# Designing an antibody Fv against Csn3

The target is COP9 signalosome complex subunit 3 (Csn3) from Dictyostelium discoideum.

Target sequence (its residues carry no prefix): AFKKYKKAIEAFKFVITAPASALSAITVEAYKKYLIVYLIQFGSVQHFPKCTPAVVQRNIKSHCKPYTEFVQSFSNGNINDIMNKASSGAEFFQKDSNWGLVKLSIKSTYRRNIKKLTQTFMTLSINDIAEKVSLPKAKAEQFVLKMIEEGEIFATINQKDGMVTFDECFE

Starting Fv (heavy chain H: and light chain L:, each numbered sequentially): VH: EVQLVQSGAEVKKPGESLKISCKGSGYSFTDYWLGWVRQMPGKGLDWIGIIYPGDSDTRYSPSFQGQVTMSVDKSITTAYLQWNSLKASDTAMYYCARLEFFDYGAFDIWGQGTLVTVSS VL: DIQMTQSPSSLSASVGDRVTITCRASQGISSYLAWYQQKPEKAPKSLIYAASSLQSGVPSRFSGSGSGTDFTLTISSLQPEDFATYYCQQYNSYPLTFGQGTKLEIK

Folding the sequences together gives this model.
Amino acid sequence: AFKKYKKAIEAFKFVITAPASALSAITVEAYKKYLIVYLIQFGSVQHFPKCTPAVVQRNIKSHCKPYTEFVQSFSNGNINDIMNKASSGAEFFQKDSNWGLVKLSIKSTYRRNIKKLTQTFMTLSINDIAEKVSLPKAKAEQFVLKMIEEGEIFATINQKDGMVTFDECFE
Amino acid sequence: EVQLVQSGAEVKKPGESLKISCKGSGYSFTDYWLGWVRQMPGKGLDWIGIIYPGDSDTRYSPSFQGQVTMSVDKSITTAYLQWNSLKASDTAMYYCARLEFFDYGAFDIWGQGTLVTVSS
Amino acid sequence: DIQMTQSPSSLSASVGDRVTITCRASQGISSYLAWYQQKPEKAPKSLIYAASSLQSGVPSRFSGSGSGTDFTLTISSLQPEDFATYYCQQYNSYPLTFGQGTKLEIK
């Protein structure tokens, strides 16, 4: 799962870092996808690949404002800001046919954060999980159940008290 | 534009079955949860449940569990609310509504409502 | 289940007034609260999500605040078109629940 986007990121880097005397439409499109796919793959933001030409760095932000604002919103971890930036940019993301990637970046971030909790805690309530990952309780429960079904995490949920016990995977 | 268009008003007698519809357009129907909300005459709003059209996953309010059935036909982007045996107490306005931000948030788009009248 | 209690149940106010409607949850819901406006014979319209975030196209005179159990909807300068019933709704936990509504009448 983690490595399936690495090849795409390298391809986008090739386009973004190519020697250029002016900013091209192909570079703009590659940068839009790079930002989101990098966030999906690594859970963090790297605005410019190493060796990005100065003309690209100087001119590209005005063409990608909804994208840079969206990925920047993940730095503070505030779900309301993330959802606000996704919503305010939705028309642009849909026009560019990138709405699917935006949706995936949000979902992958919550899954990553929930998985990190399984590595730190042995037991948490659904309420605790929801608070720690900044999701409504109902949505946190849905993510946990789906992640168990898909084998992404190994856990048992006590339906009576809502306690989740994380199990170690054998092998 | 994003729309939810509901079927027309219904006048029924107790014991009859009914299936009302909500057609979504202008958005990716399978990517957003769709909810049903009841408003009895002169009263507030009651959540019936939500359904995810992508896989038909459902969540019902305990007050409505077993009383109604939600379903979808994603090939025609339409959701349904169905009763097998109506009661006079089912007389109400029924709204469908989309959950904002696909699977997180409040209801952002509402249908126009379907008035269901059940009387002897 | 989380019960949502609105107050007042109704109020009258004049154009230009500042109006505040409150909503109290029976358990903590963080900031997972929405506000809706419903005019007679019309479907509800979403105003606020996440307690304080204004929906697109909603006039800036509407604002929301609160976290935990106590929330407010404020209309800073009441307009004639604001005559309606207002509902809060929590979306932290299933079942999703609405307040009983607050009817706002213009004098």

All structures and outcomes here are computed predictions, untested by experiment.

## CDR-H1

Problem: H:Tyr32 only grazes the target's Trp99. What comes of changing H: tyrosine 32 to isoleucine?

Solution: Little difference is expected, so the starting design remains the parent, the best so far on which each mutant is built. Isoleucine brushes Lys103 and the pose shifts. H:Asp31 and H:Asp55 gain contacts while H:Phe101 and H:Phe102 lose packing, effects that may cancel.

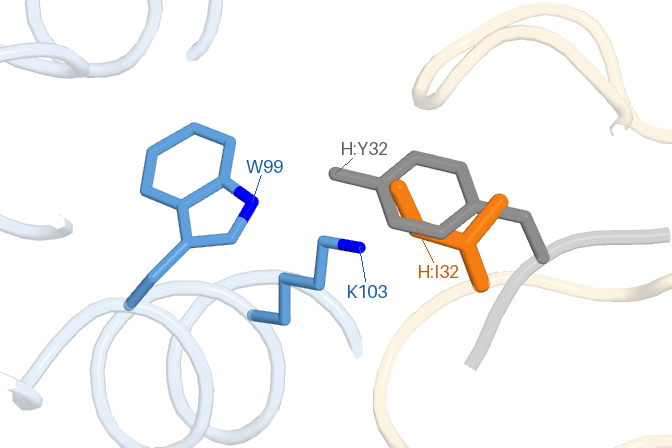
H: tyrosine 32 to isoleucine, with the old side chain gray, the new one orange, and target residues Trp99 and Lys103 blue. Here and below, any dashes link polar atoms that lie close in one sampled model; the text follows the consensus of the predictions, so the two can differ.

## CDR-H3 and its surroundings

Problem: H:Tyr104 rests against Pro136. What does H: tyrosine 104 to tryptophan do?

Solution: This is expected to help, and the mutant becomes the parent. Tryptophan keeps Pro136 and adds Met83, Tyr110, Leu135 and Lys139. Its larger ring probably covers more of this mostly nonpolar patch.

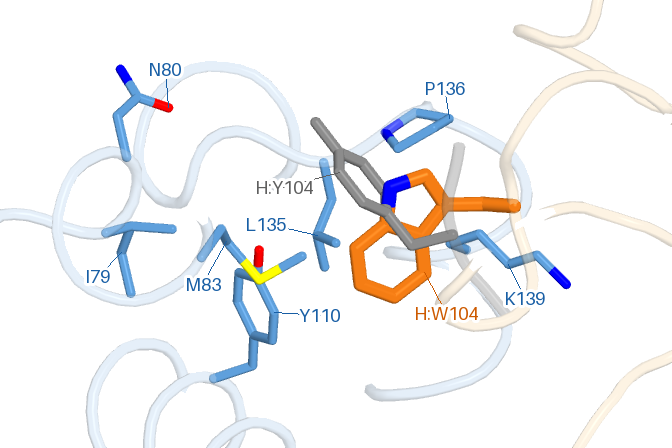
H: tyrosine 104 to tryptophan, with Met83, Tyr110, Leu135, Pro136 and Lys139.

Problem: H:Trp104 covers that patch, while H:Leu99 and H:Glu100 make no lasting target contact. What follows from H: leucine 99 to glutamine, H: glutamate 100 to aspartate and H: tryptophan 104 to tyrosine?

Solution: The prediction hardly moves, and the parent stays. H:Gln99 hydrogen-bonds to Lys139 and salt bridges form elsewhere, but H:Tyr104 holds only Pro136. The polar gains may offset the lost packing.

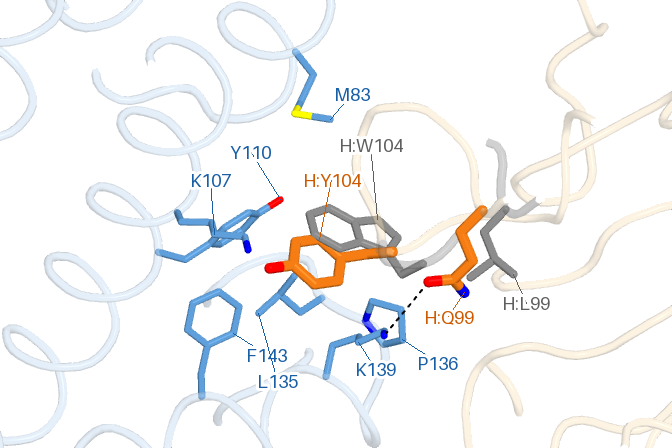
H: tryptophan 104 to tyrosine and H: leucine 99 to glutamine, with Met83, Pro136 and Lys139.

Problem: What about H: glutamate 100 to aspartate alone, at a position with no steady hold on the target?

Solution: It is expected to help greatly and is carried forward. Aspartate makes no steady contact either, but H:Tyr32 now stacks against and hydrogen-bonds to Trp99, and H:Phe101 meets Val102, while some other packing is lost. The shorter side chain may act indirectly, by reshaping the loop.

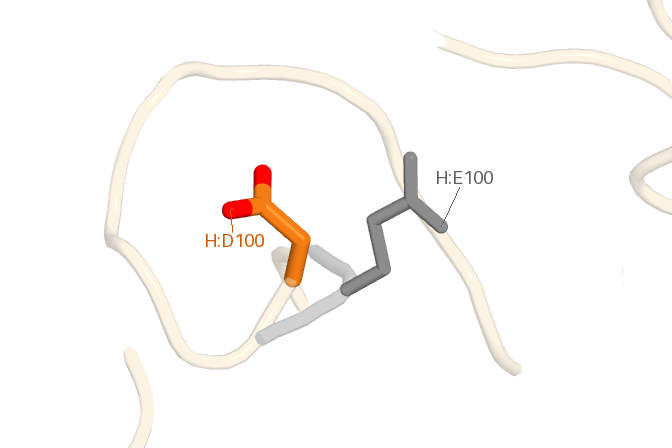
H: glutamate 100 to aspartate, with no target residue near enough to draw.

Problem: In this parent H:Trp104 lies against Met83 and Pro136, and H:Asp57 in CDR-H2 has no stable target partner. How does H: aspartate 57 to tyrosine fare with H: tryptophan 104 to tyrosine?

Solution: The pair is expected to hurt badly and is dropped. H:Tyr104 keeps both contacts and hydrogen-bonds to Tyr110, H:Tyr57 finds no partner, and H:Arg59 leaves Gln142. These modest differences do not explain so large a loss.

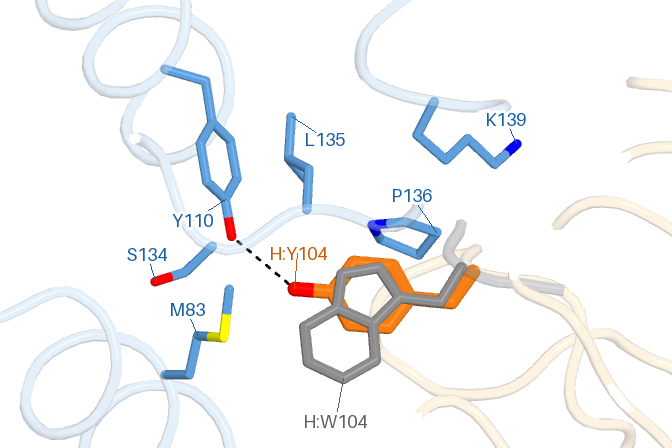
H: tryptophan 104 to tyrosine, with Met83, Tyr110 and Pro136.

Problem: H:Gly105 stays off the target, beside the tryptophan on Met83 and Pro136. What if H: glycine 105 to serine accompanies H: tryptophan 104 to tyrosine?

Solution: The parent stays, as this is expected to hurt. Tyrosine retains only Pro136, serine adds no contact, and H:Asp103 loses its Lys107 salt bridge and its backbone hydrogen bond to Lys139. Glycine may allow a loop shape that serine resists, though neither change is isolated.

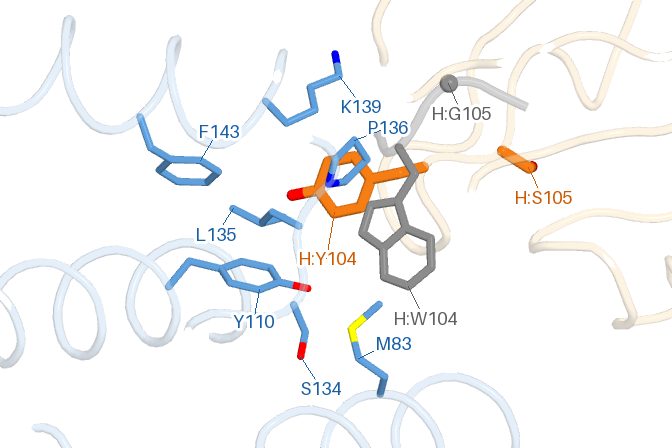
H: tryptophan 104 to tyrosine and H: glycine 105 to serine, with Met83, Pro136 and Lys139.

Problem: Unlike H:Trp104, neither H:Ala106 nor H:Ile109 engages the target. What results from H: tryptophan 104 to tyrosine, H: alanine 106 to glycine and H: isoleucine 109 to tyrosine?

Solution: The set is expected to be neutral and is not kept. H:Tyr104 merely skims Ser134, and the other two remain unengaged. H:Asp103 loses the same bonds as in the previous mutant, but now leans on Lys139, while H:Tyr52 meets Lys103, which may compensate.

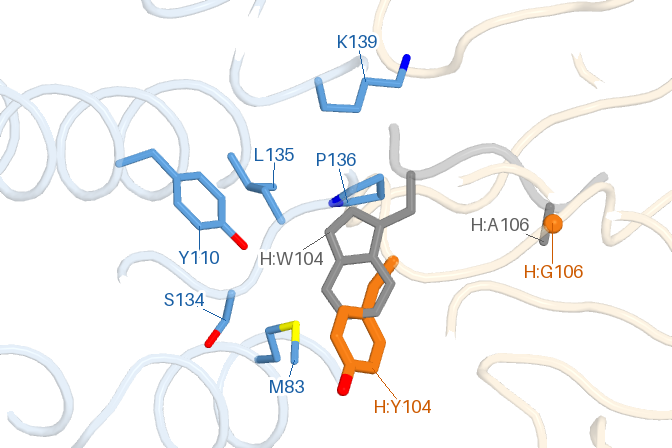
H: tryptophan 104 to tyrosine and H: alanine 106 to glycine, with Met83, Ser134 and Pro136.

Problem: H:Phe102 sits against Met83 and Ile106, and H:Trp104 against Met83 and Pro136. What happens with H: phenylalanine 102 to tryptophan and H: tryptophan 104 to tyrosine?

Solution: With some doubt, this is expected to hurt, so the parent stands. H:Trp102 reaches the same partners, while H:Tyr104 loses Met83. The added bulk at H:102 seems to offer nothing in return.

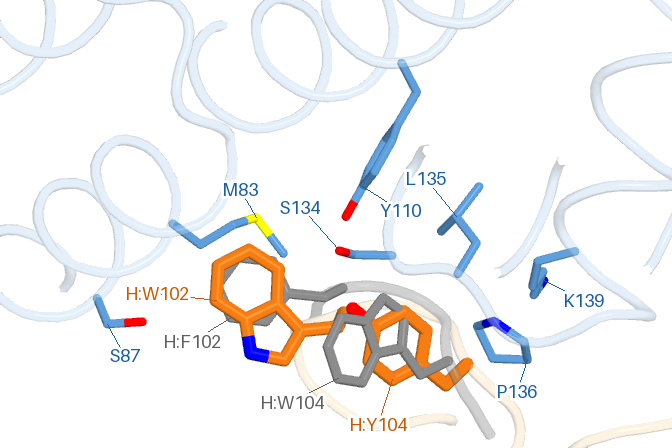
H: phenylalanine 102 to tryptophan and H: tryptophan 104 to tyrosine, with Met83, Ser87 and Pro136.

Problem: H:Asp100 has no steady target contact, whereas H:Trp104 has Met83 and Pro136. What is the effect of H: aspartate 100 to glycine with H: tryptophan 104 to tyrosine?

Solution: These changes are expected to hurt severely and are discarded. Glycine makes no contact, and tyrosine keeps only Pro136. H:Phe101 trades Val102 for Met83 and Ala86, and the loop's backbone hydrogen bonds to Lys103 and Lys139 disappear. Glycine plausibly loosens a loop that aspartate organizes, although the tyrosine may contribute.

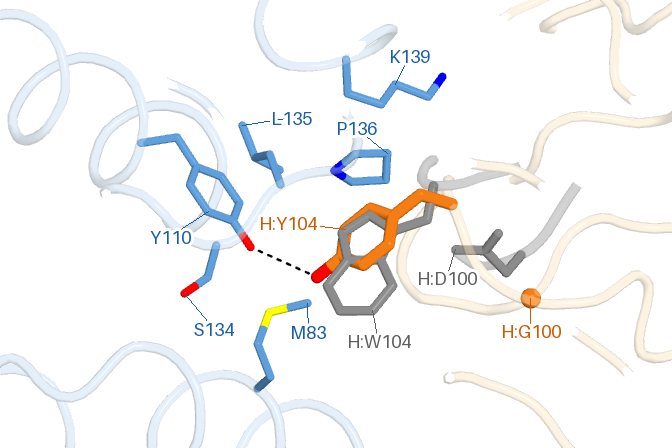
H: aspartate 100 to glycine and H: tryptophan 104 to tyrosine, with Met83, Pro136 and Lys139.

Problem: H:Ala106 and, in CDR-L3, L:Leu96 lack target partners, while H:Trp104 touches Met83 and Pro136. How do H: tryptophan 104 to tyrosine, H: alanine 106 to tyrosine and L: leucine 96 to glutamate fare?

Solution: Together they are expected to help slightly, and all enter the parent. H:Tyr104 contacts Met83, Leu135 and Pro136 and hydrogen-bonds to Tyr110. The other two have no steady target contact, so any contribution is presumably indirect.

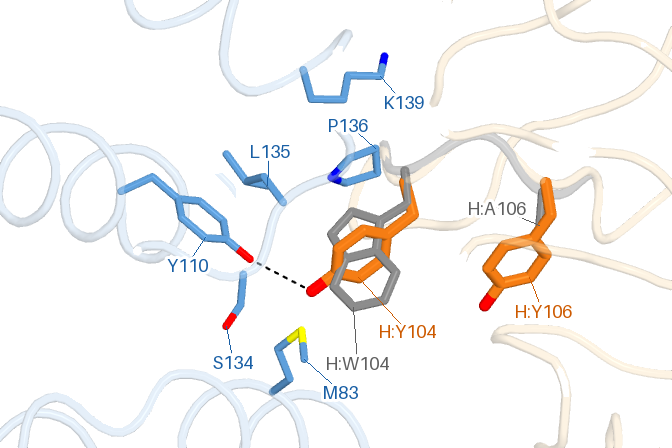
H: tryptophan 104 to tyrosine and H: alanine 106 to tyrosine, with Met83, Tyr110, Leu135 and Pro136.

## CDR-H2 and neighboring loops

Problem: H:Asp57, H:Tyr106 and L:Glu96 all lack lasting target contacts. What comes of H: aspartate 57 to glutamate, H: tyrosine 106 to alanine and L: glutamate 96 to leucine?

Solution: No real difference is predicted, and the parent is retained. The longer H:Glu57 forms a salt bridge with Lys146, and H:Tyr104 bonds to the Ser134 backbone. These gains may balance the two reversions and the loss of H:Arg59's contact with Gln142.

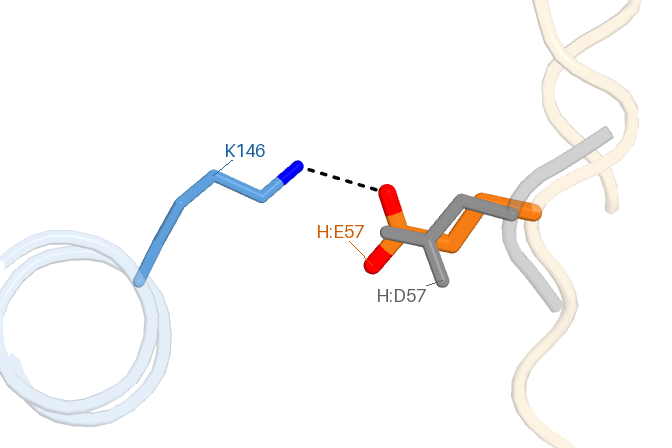
H: aspartate 57 to glutamate, with Lys146.

Problem: H:Arg59 lies against Gln142, while H:Ile109 and L:Glu96 stay off the target. What about H: arginine 59 to tyrosine, H: isoleucine 109 to tyrosine and L: glutamate 96 to leucine?

Solution: Expected to hurt slightly, this set is left behind. H:Tyr59 preserves the Gln142 contact and the other two make none, but L:Tyr94 loses its hydrogen bond to Lys139, a possible cause.

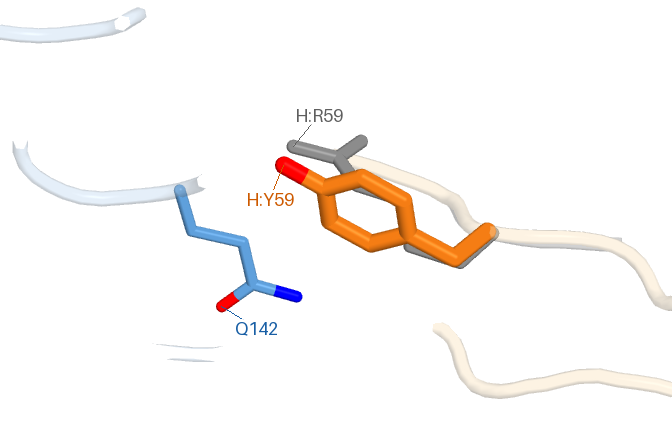
H: arginine 59 to tyrosine, with Gln142.

Problem: Starting from those same contacts, what do H: arginine 59 to tyrosine and H: isoleucine 109 to tyrosine do by themselves?

Solution: They are expected neither to help nor to hurt, leaving the parent in place. H:Tyr59 again meets Gln142, and the bond from L:Tyr94 to Lys139 survives. This mutant differs from the previous one only at L:96, suggesting that glutamate there helps position L:Tyr94.

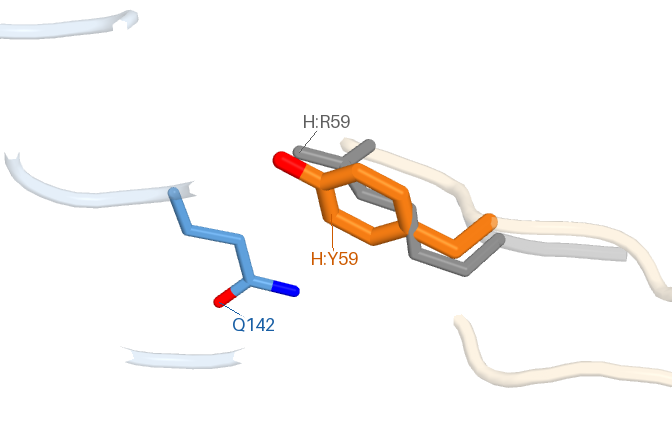
H: arginine 59 to tyrosine, beside Gln142.

## CDR-H1 and CDR-L3

Problem: H:Tyr32 touches and hydrogen-bonds to Trp99, and L:Asn92 bonds to the backbone of Lys137 and Ala138. What follows from H: tyrosine 32 to methionine with L: asparagine 92 to tyrosine?

Solution: The combination is expected to hurt and is not adopted. L:Tyr92 keeps the backbone-to-backbone bonds and swaps the side-chain bond to Lys137 for one to Asn127, adding packing against Pro136 and Lys137. H:Met32 only brushes Gln94, Trp99 and Lys103, and H:Phe101 leaves Val102 and Lys103 for Gln94. The lost contacts may outweigh the new ones, but the two changes cannot be separated.

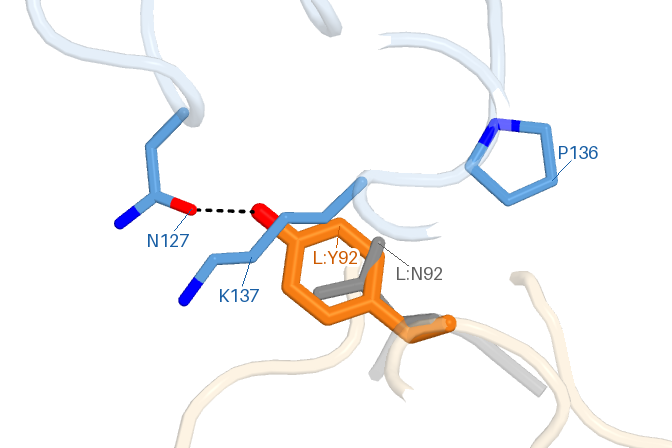
L: asparagine 92 to tyrosine, with Asn127, Pro136 and Lys137.

## The whole interface

The best design carries H: glutamate 100 to aspartate, H: alanine 106 to tyrosine and L: leucine 96 to glutamate, with H:104 back at tyrosine. Its interface is confidently modelled and predicted to be far better than the starting one.

Final Fv: VH: EVQLVQSGAEVKKPGESLKISCKGSGYSFTDYWLGWVRQMPGKGLDWIGIIYPGDSDTRYSPSFQGQVTMSVDKSITTAYLQWNSLKASDTAMYYCARLDFFDYGYFDIWGQGTLVTVSS VL: DIQMTQSPSSLSASVGDRVTITCRASQGISSYLAWYQQKPEKAPKSLIYAASSLQSGVPSRFSGSGSGTDFTLTISSLQPEDFATYYCQQYNSYPETFGQGTKLEIK

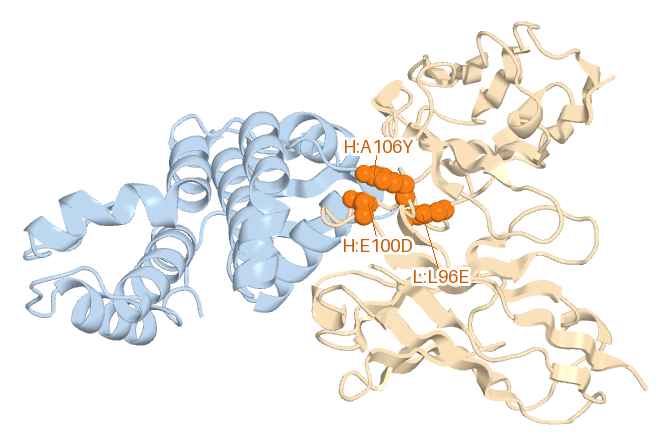
The final complex, with the target pale blue, the binder pale orange and side chains that differ from the start as orange spheres.

The predictions favor an aromatic CDR-H3 with a central acid. H:Phe101 lies on Trp99, Val102 and Lys103, H:Phe102 lies on Met83, Ala86 and Ile106, and H:Asp103 pairs with Lys103 and Lys107. H:104 suits a large ring over Met83 and Pro136: tryptophan is preferred in the starting loop, while tyrosine serves in the final one.

Around this core, they favor side chains that can hydrogen-bond: H:Tyr32 at Trp99, L:Tyr32 and L:Asn92 along Leu135 to Ala138, and L:Tyr94 at Lys139 and Gln142. Residues without direct contact matter too, with a strong preference for the short acid at H:100 and a slight one for glutamate at L:96.

The predictions caution against H:Gly100, H:Ser105, H:Tyr57, H:Met32 with L:Tyr92, and probably H:Trp102, although each appears only alongside another change.